The target is a response regulator from Burkholderiales (the sequence shown may be only one domain of it), and the starting binder is a nanobody, with both chains numbered straight through from the first residue shown.

Target sequence: MSTPISPSEPALRVGVVEDDMASRDTFVAMIGAQPDLALAMVAASCTEALDLLPQAPMDVLLVDLGLPDGSGLDVIRAARVQWPDCGILVSTIFGDEDHVLRSIEAGAMGYLLKDVSAAELAQEIRSLHAGGSPISPMVARKILARAAASLLPA
Starting nanobody sequence: QVQLVETGGGLVQAGGSLRLSCAASGNTFNIYFMGWYRQAPGKQRELVAAISSSGNAFYADSVQGRFTISRDNAKNAVYLQMNSLTPEDTAVYFCNARVLSRPGTGIAYDYWGQGTQVTVSS

This is the structural model for those sequences.
Amino acid sequence: MSTPISPSEPALRVGVVEDDMASRDTFVAMIGAQPDLALAMVAASCTEALDLLPQAPMDVLLVDLGLPDGSGLDVIRAARVQWPDCGILVSTIFGDEDHVLRSIEAGAMGYLLKDVSAAELAQEIRSLHAGGSPISPMVARKILARAAASLLPA
Amino acid sequence: QVQLVETGGGLVQAGGSLRLSCAASGNTFNIYFMGWYRQAPGKQRELVAAISSSGNAFYADSVQGRFTISRDNAKNAVYLQMNSLTPEDTAVYFCNARVLSRPGTGIAYDYWGQGTQVTVSS
């Protein structure tokens, strides 16, 4: 007796919001090559991301903070409202200290550098979904420096 | 919509070869990956091979070196050449296309063929 075949196996659903076409195509290819990952949506701007979000249930959102028509923070906030269990992974060239800290306040849970390999991207997505907080050492140092400054007398 | 039609399945003896074909029709301009999955009785569906629109191929460890995926962009078709087949390769093979609702962006979703049976006898 055979079990009925499902059209697809459960995979982690990943949204990508990235304005740079080369970076966007790279992330699309990297995610598409992983059997346990699947794209949910791909957006090139804040406006497009906000339009697509309600139609795209997702487990992880990979988002660039520096979007041409708005802030990735608005996308993070919208995703948190729409998909409360969605993990937020910020894509960055270098952690802009102020943007990194504001993204944490908005609900970001991990950070990656845009030059990540396919294996590293997949590992960070899986780690974030499992409840981890993947952070590059450079970004982590900036977070720790800001936390230390917050503890000092005004 | 994208429709997928598989051909080339059948019965083959161990050590033999088969070539699967999958033709895509409909709105095929937004396909970003195509691939082959298989499902043996009582097992979960597993990836066999996938190929991007730019021609980058990916393989499951169990078929590396024996199977070759290729695509013909002019025909919107993908092929799976399966060599050195063993009884463990027996399964229903499904063609898959991964599509974005807009050029380069949009909502992503999968299309599946009906599947084609491959049976490898010892």

All structures and effects described here were computed from models of the interface; none was measured in an experiment.

## Step 1: R102Y, G106M, A108I

The first baseline was the starting nanobody, and all three changes fell in its CDR3 loop. R102 formed a salt bridge with the target's E48 and D51. G106 joined its backbone to that of target V42 by a hydrogen bond. A108 packed against target L39 and A40 and also made a backbone hydrogen bond to A40.

The R102Y, G106M, A108I variant, modelled in complex with the target, was seemingly a much weaker binder, so the baseline stayed as it was. The model did not settle on a trustworthy placement, so no new contacts can be read from it. One likely factor is charge: tyrosine cannot replace arginine's positive charge beside two acids. The three changes cannot be separated.

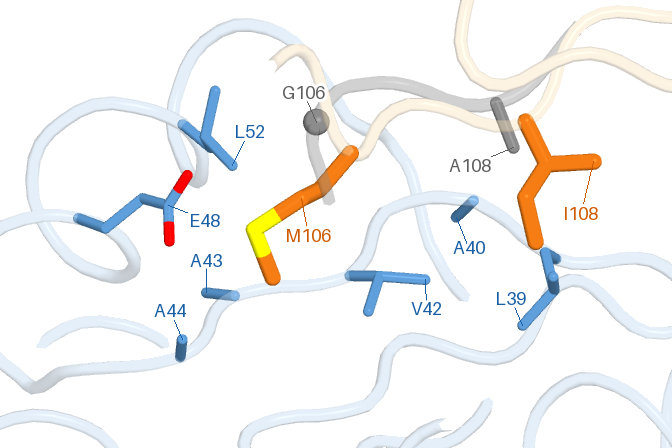
Close-up of G106M and A108I laid onto the earlier design's pose, with old side chains in gray, new ones in orange and target residues, including L39, A40, V42 and E48, in blue. In every panel, a dashed line is a polar contact in that particular model; a bond that most other predictions lack is treated as absent in the text.

## Step 2: F33V, G106Y

F33, in CDR1, packed against target A29, G32 and A33, a patch of small residues on a helix. G106 again supplied its backbone bond to target V42.

The F33V, G106Y variant's grip on the target was computed to be much looser than before, and the baseline was kept. Once more the new side chains could not be placed reliably. Valine is smaller than phenylalanine and has no aromatic ring, so it probably covered less of the helix, but tyrosine's bulk at G106 may have mattered as much.

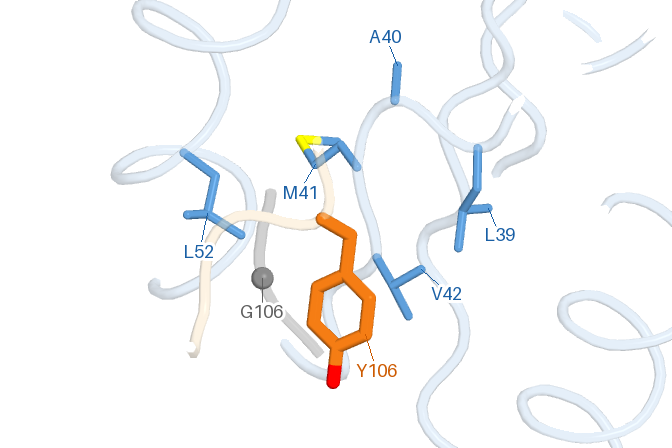
Close-up of G106Y, with target residues L39, A40, M41, V42 and L52 drawn.

## Step 3: G106F, A108K

These neighboring CDR3 positions both met the target through their backbones, G106 at V42 and A108 at A40. A108's small side chain also rested on target L39 and A40.

Our calculations indicated that G106F with A108K strongly disfavored complex formation with the target. The baseline did not change. The prediction gave no dependable view of the new contacts. A plausible reason is size: both replacements are far larger than the glycine and alanine that had sat close to the target.

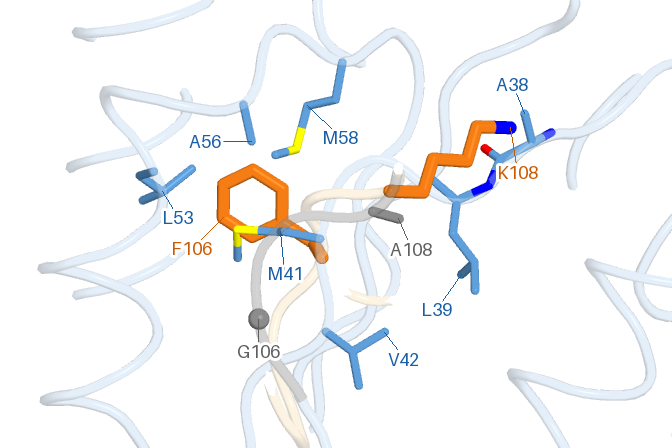
Close-up of G106F and A108K laid onto the earlier design's pose, with target residues including L39, M41, V42 and A56 drawn.

## Step 4: F33Y, T105W, G106I

F33 lay on target A29, G32 and A33. T105, in CDR3, packed against target R24, V42, A43 and E48 and hydrogen-bonded to E48. G106 held V42 through its backbone.

In silico, F33Y, T105W and G106I together should greatly lower affinity for the target, so none was carried forward. The modelled pose was too uncertain to show what the new residues touched. Tryptophan is much bulkier than threonine and may not have fitted so close to the target, though any of the three could have contributed.

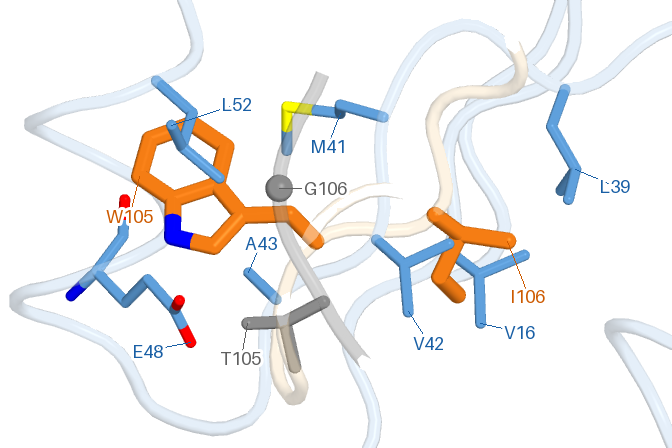
Close-up of T105W and G106I laid onto the earlier design's pose, with target residues including V42, A43, E48 and L52 drawn.

## Step 5: R98Q, G106K

R98, in CDR3, reached the backbone of target G32 with a side-chain hydrogen bond. G106 made its usual backbone bond to V42.

The interface with the target after R98Q and G106K was predicted to be plausibly far less stable, and the baseline stood. No reliable placement emerged. Glutamine can still hydrogen-bond, but it is shorter than arginine and may not have reached G32. The long lysine at G106 is an equally open suspect.

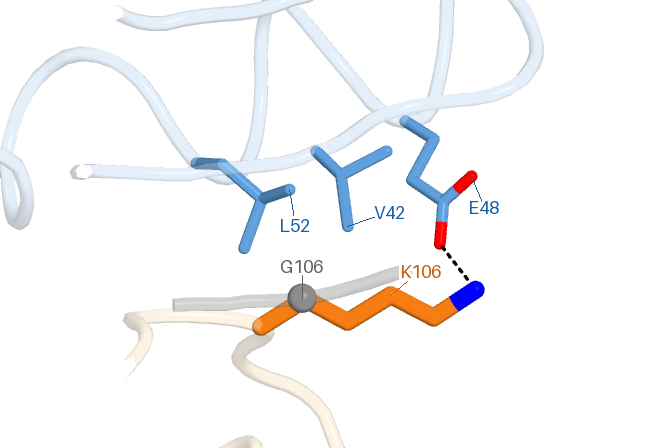
Close-up of G106K, with target residues V42, E48 and L52 drawn.

## Step 6: I107Y, A108F

I107, in CDR3, packed on target L52 and Q55. Next to it, A108 packed on L39 and A40 and bonded to A40 through its backbone.

The I107Y, A108F variant, modelled in complex with the target, was seemingly a much weaker binder. The baseline was unchanged. Its pose was again too unsure to interpret. Two large aromatic rings in place of smaller side chains may simply have needed more room than this close contact offered.

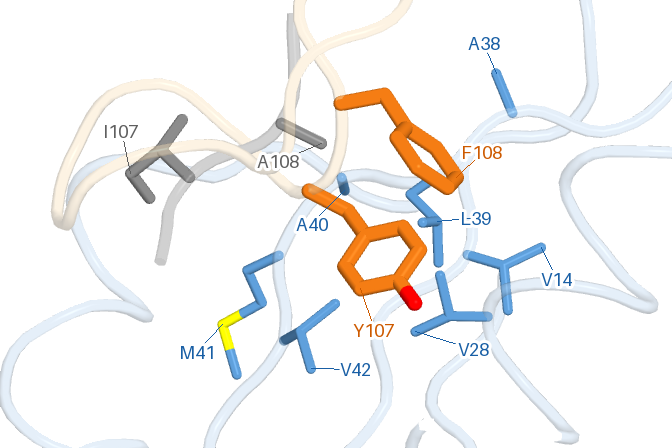
Close-up of I107Y and A108F laid onto the earlier design's pose, with target residues including V28, L39, A40 and V42 drawn.

## Step 7: Y32N, F58Y, R102G

Y32, in CDR1, packed against target V28 and L39. F58, in CDR2, packed on target A33, and R102 held its salt bridge with E48 and D51.

The variant's grip on the target was computed to be looser than before, so the baseline stayed in place. This time the contacts could be read. N32 made only slight contact with V28, Y58 still packed on A33, and G102 had no lasting contact at all. Glycine has no charged side chain to pair with the target's acids, which probably cost something.

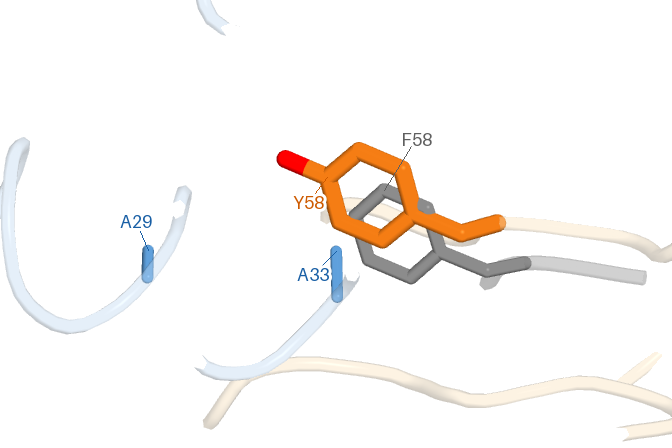
Close-up of F58Y, with target residues A29 and A33 drawn.

## Step 8: Y32N

This change was tried alone on the same baseline, where Y32 packed on target V28 and L39.

Our calculations indicated that Y32N favored complex formation with the target, and it became part of the new baseline. N32 itself only grazed D25 and V28. The binder, however, settled differently: F33 now packed on D25 and V28, and Y37 hydrogen-bonded to the backbone of G32, while F58 left A33 and R98 lost its bond to G32. The gain may therefore lie in the new pose rather than in asparagine's own contacts. It also suggests that the trouble in step 7 came from F58Y, R102G or both.

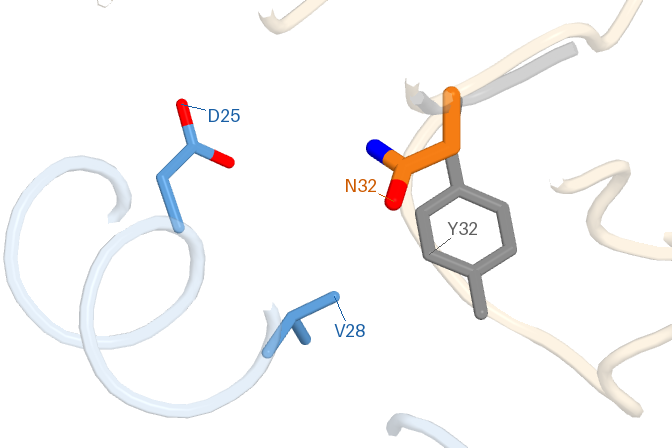
Close-up of Y32N, with the old binder laid onto the new pose and target residues D25 and V28 drawn.

## Step 9: F33R, F58W, L100F

In the new pose F33 packed on target D25, V28 and A29, and F58 packed on D25, T26 and A29. L100, in CDR3, made light contact with L39 and V42.

In silico, F33R, F58W and L100F together should greatly lower affinity for the target, and the baseline was retained. No trustworthy pose was found. Arginine could in principle pair with D25, but its charge suits the nonpolar V28 and A29 poorly, which may have weighed against it.

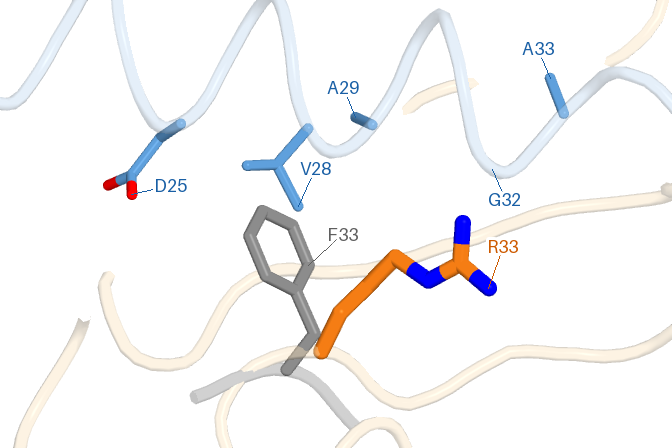
Close-up of F33R, with target residues D25, V28, A29, G32 and A33 drawn.

## Step 10: N56R, R98I, I107L

N56, in CDR2, hydrogen-bonded to target D25. R98 now packed on L39, and I107 packed on L52, Q55 and A56.

The interface with the target after N56R, R98I and I107L was predicted to be plausibly more stable, and all three changes entered the baseline. R56 hydrogen-bonded to the backbone of A22 and to T26. I98 touched V28 and L39 only lightly, and L107 kept the same neighbors as isoleucine. Arginine's longer, polar side chain may have helped by reaching new partners, but the three changes were not tested apart.

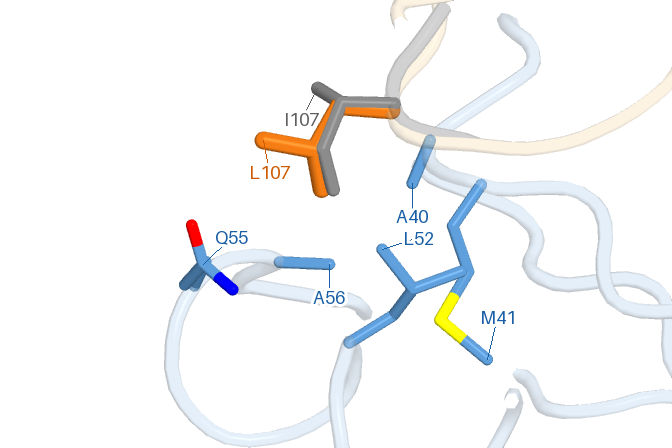
Close-up of I107L, with target residues A40, M41, L52, Q55 and A56 drawn.

## Step 11: I98V, R102I

I98 made faint contact with target V28 and L39. R102 kept its salt bridge with E48 and D51 and also packed on L52.

The I98V, R102I variant, modelled in complex with the target, was seemingly a weaker binder, so the baseline was not altered. V98 just brushed L39, and I102 just brushed E48. L100 gained packing on V42, while F58 lost its packing on D25. The likeliest cost is the salt bridge, since isoleucine carries no charge.

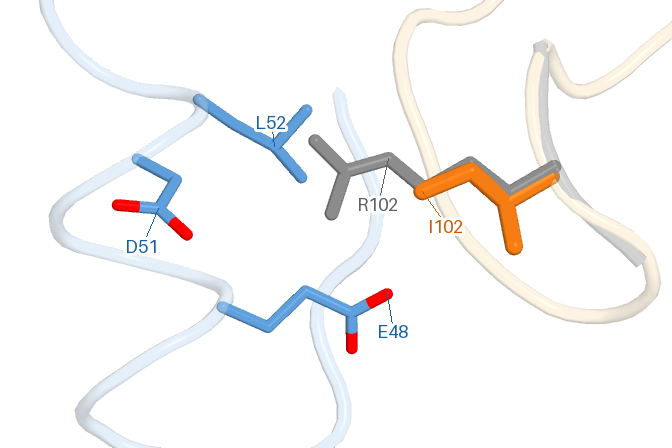
Close-up of R102I, with target residues E48, D51 and L52 drawn.

## Step 12: S54Y, R56L

Both positions are in CDR2. S54 made light contact with target D25, and R56 held its hydrogen bonds to T26 and the backbone of A22.

The S54Y, R56L variant's grip on the target was computed to be much looser than before, and the baseline remained. Y54 packed on M21 and L56 on T26, but F58 came away from D25. Leucine's side chain cannot hydrogen-bond, so the links made by R56 were lost, which may account for part of the drop.

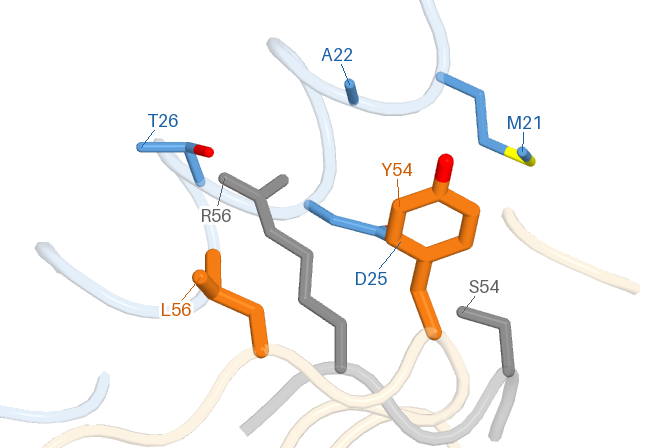
Close-up of S54Y and R56L, with target residues M21, A22, D25 and T26 drawn.

## Step 13: S54Q, T105E, A108P

S54 lightly touched target D25. T105 packed on V42, A43 and E48 and hydrogen-bonded to E48. A108 combined packing on L39 and A40 with its backbone bond to A40.

Our calculations indicated that this combination strongly disfavored complex formation with the target. It was not carried forward. Q54 packed on D25, and E105 bonded to the backbone of A44 but sat close to E48. P108 kept its packing and lost the backbone bond. The pose also shifted, moving F33 from D25 and V28 toward G32 and A33. Repulsion between the negative charges of E105 and E48 is a likely contributor.

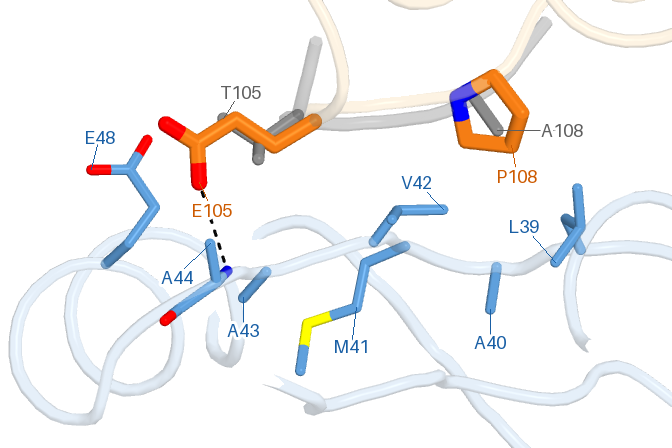
Close-up of T105E and A108P, with target residues including L39, A40, V42, A44 and E48 drawn.

## Step 14: T105L

This change stood alone. T105 packed on target V42, A43 and E48 and hydrogen-bonded to E48.

In silico, T105L should greatly lower affinity for the target, so threonine stayed in the baseline. L105 packed more widely, reaching R24 and A44 as well, yet the hydrogen bond was gone and R102 lost its packing on L52. Leucine's nonpolar side chain cannot satisfy the charged E48, which probably outweighed the extra packing.

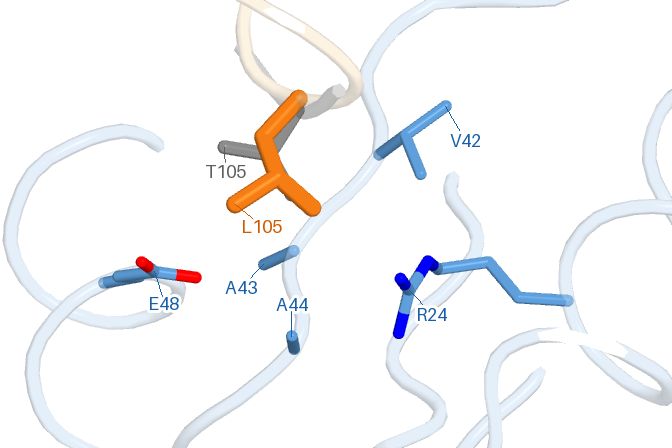
Close-up of T105L, with target residues R24, V42, A43, A44 and E48 drawn.

## Step 15: F33I, R102G, G104S

F33 packed on target D25, V28 and A29. R102 made its salt bridge with E48 and D51 and packed on L52, while G104 lightly touched R24 and V42.

The interface with the target after F33I, R102G and G104S was predicted to be plausibly less stable, and the baseline held. I33 kept V28 and A29 but lost D25. G102 had no lasting contact, whereas S104 gained a hydrogen bond to R24. That new bond evidently did not make up for the losses, among which arginine's missing charge is a reasonable suspect.

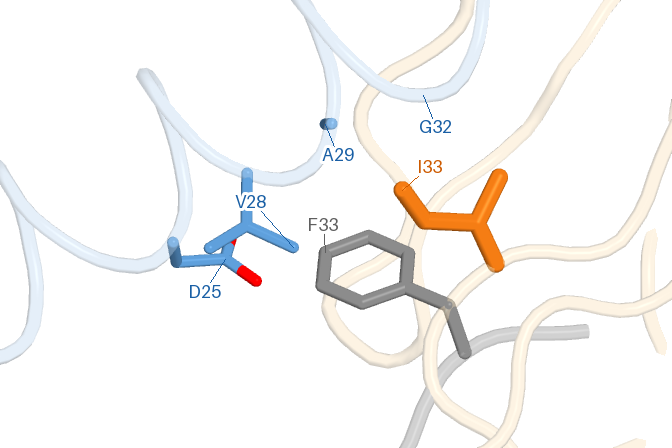
Close-up of F33I, with target residues D25, V28, A29 and G32 drawn.

## Step 16: F29R, N32Y

Both positions are in CDR1. F29 had no lasting contact with the target, and N32 only skimmed V28.

The F29R, N32Y variant, modelled in complex with the target, was seemingly a stronger binder, and both changes joined the baseline. R29 still touched nothing steadily. Y32 packed on D25 and V28 and hydrogen-bonded to D25, and S54 now packed on M21 and hydrogen-bonded to D25. Tyrosine offers both a ring and a polar hydroxyl, which may suit this spot in the shifted pose, although R29's share is unknown.

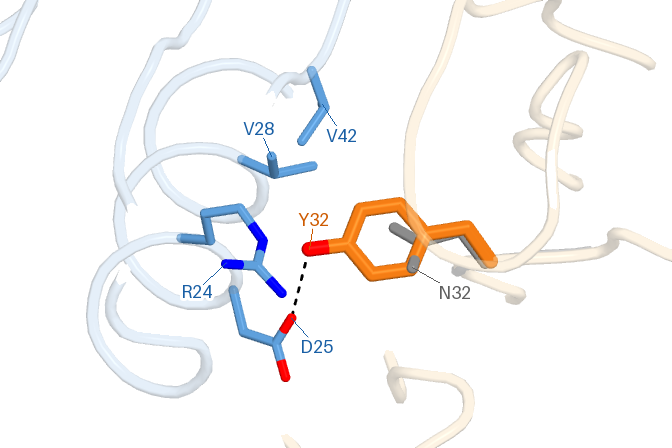
Close-up of N32Y, with target residues R24, D25, V28 and V42 drawn.

## Step 17: S52K, R102W, T105Y

S52, in CDR2, packed on and hydrogen-bonded to target D25. R102 formed a salt bridge with D51 and packed on L52. T105 packed on V42, A43 and E48, with its hydrogen bond to E48.

The variant's grip on the target was computed to be about as tight as before, and the baseline was left alone. K52 formed a salt bridge with D25, W102 found no steady partner, and Y105 packed on E48 and L52 without the old hydrogen bond. S54 lost its contacts with M21 and D25. The new salt bridge may have offset the one lost with R102.

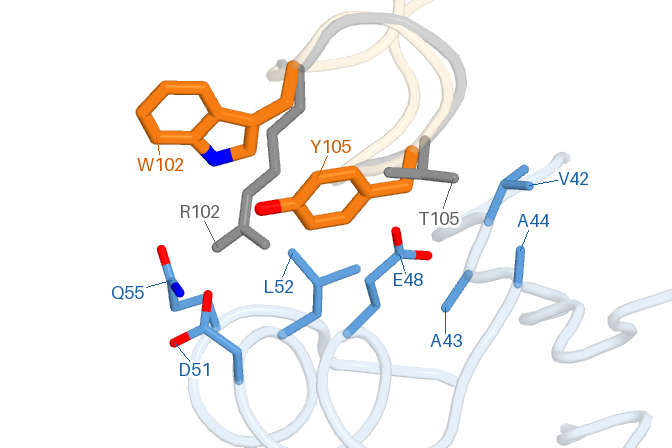
Close-up of R102W and T105Y, with target residues including V42, E48, D51 and L52 drawn.

## Step 18: G106Y, L107W

G106 made its backbone bond to target V42, and L107 packed on Q55 and A56.

Our calculations indicated that G106Y with L107W strongly disfavored complex formation with the target, so neither was kept. Y106 retained the backbone bond, packed on E48 and L52 and hydrogen-bonded to D51. W107 packed on L52, Q55 and A56. In exchange, R102 lost L52, and T105 lost V42 and A43. The contacts do not fully explain so large a drop; crowding by two big aromatic side chains is one possibility.

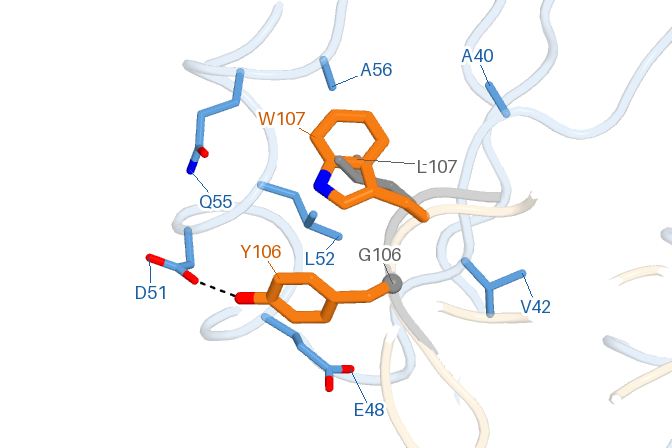
Close-up of G106Y and L107W, with target residues including V42, D51, L52 and Q55 drawn.

## The overall best

The best design was the baseline from step 16, predicted to be a far better binder than the start. It carries F29R, N56R, R98I and I107L; position 32 went to asparagine and back to tyrosine.

Final nanobody sequence: QVQLVETGGGLVQAGGSLRLSCAASGNTRNIYFMGWYRQAPGKQRELVAAISSSGRAFYADSVQGRFTISRDNAKNAVYLQMNSLTPEDTAVYFCNAIVLSRPGTGLAYDYWGQGTQVTVSS

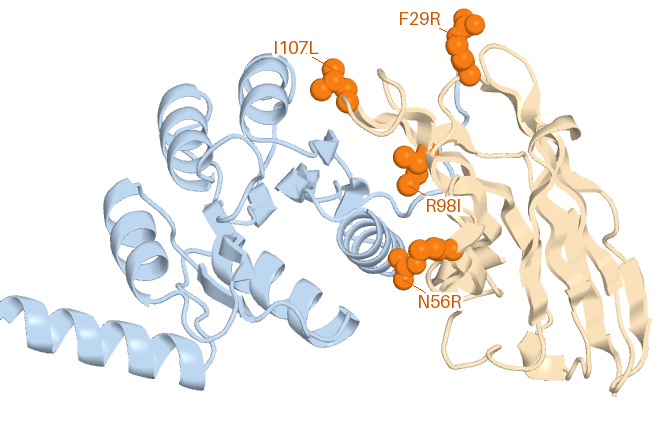
The whole final complex, with the target in pale blue, the binder in pale orange and the side chains that differ from the start shown as orange spheres.

## What this target wants from a binder

The predictions favor a polar and aromatic surface around the target's D25. In the final model, Y32, S52 and S54 hydrogen-bond to it, while F33 and F58 pack nearby. Phenylalanine looks best at 33: valine, tyrosine, arginine and isoleucine all appeared in weaker variants, though never alone. Position 32 depends on the pose, since asparagine helped first and tyrosine, alongside F29R, helped later. Arginine at 56 looks useful for its hydrogen bonds to T26 and the backbone of A22.

In CDR3, threonine at 105 is the best-supported choice, because leucine alone did great predicted harm. A positive charge at 102 suits E48 and D51, but it may not be essential: tryptophan was tolerated when S52K and T105Y came with it. At 106 and 108, the predictions favor keeping glycine and alanine, which are small and bond to the target through their backbones. Every replacement there went with a large predicted loss, always in company. Leucine at 107 seems to fit beside Q55 and A56, while the bulkier tyrosine and tryptophan appeared only in much weaker variants.

What to avoid, then, is bulk at 106 and 108, a negative charge near E48, and extra packing bought by giving up polar partners.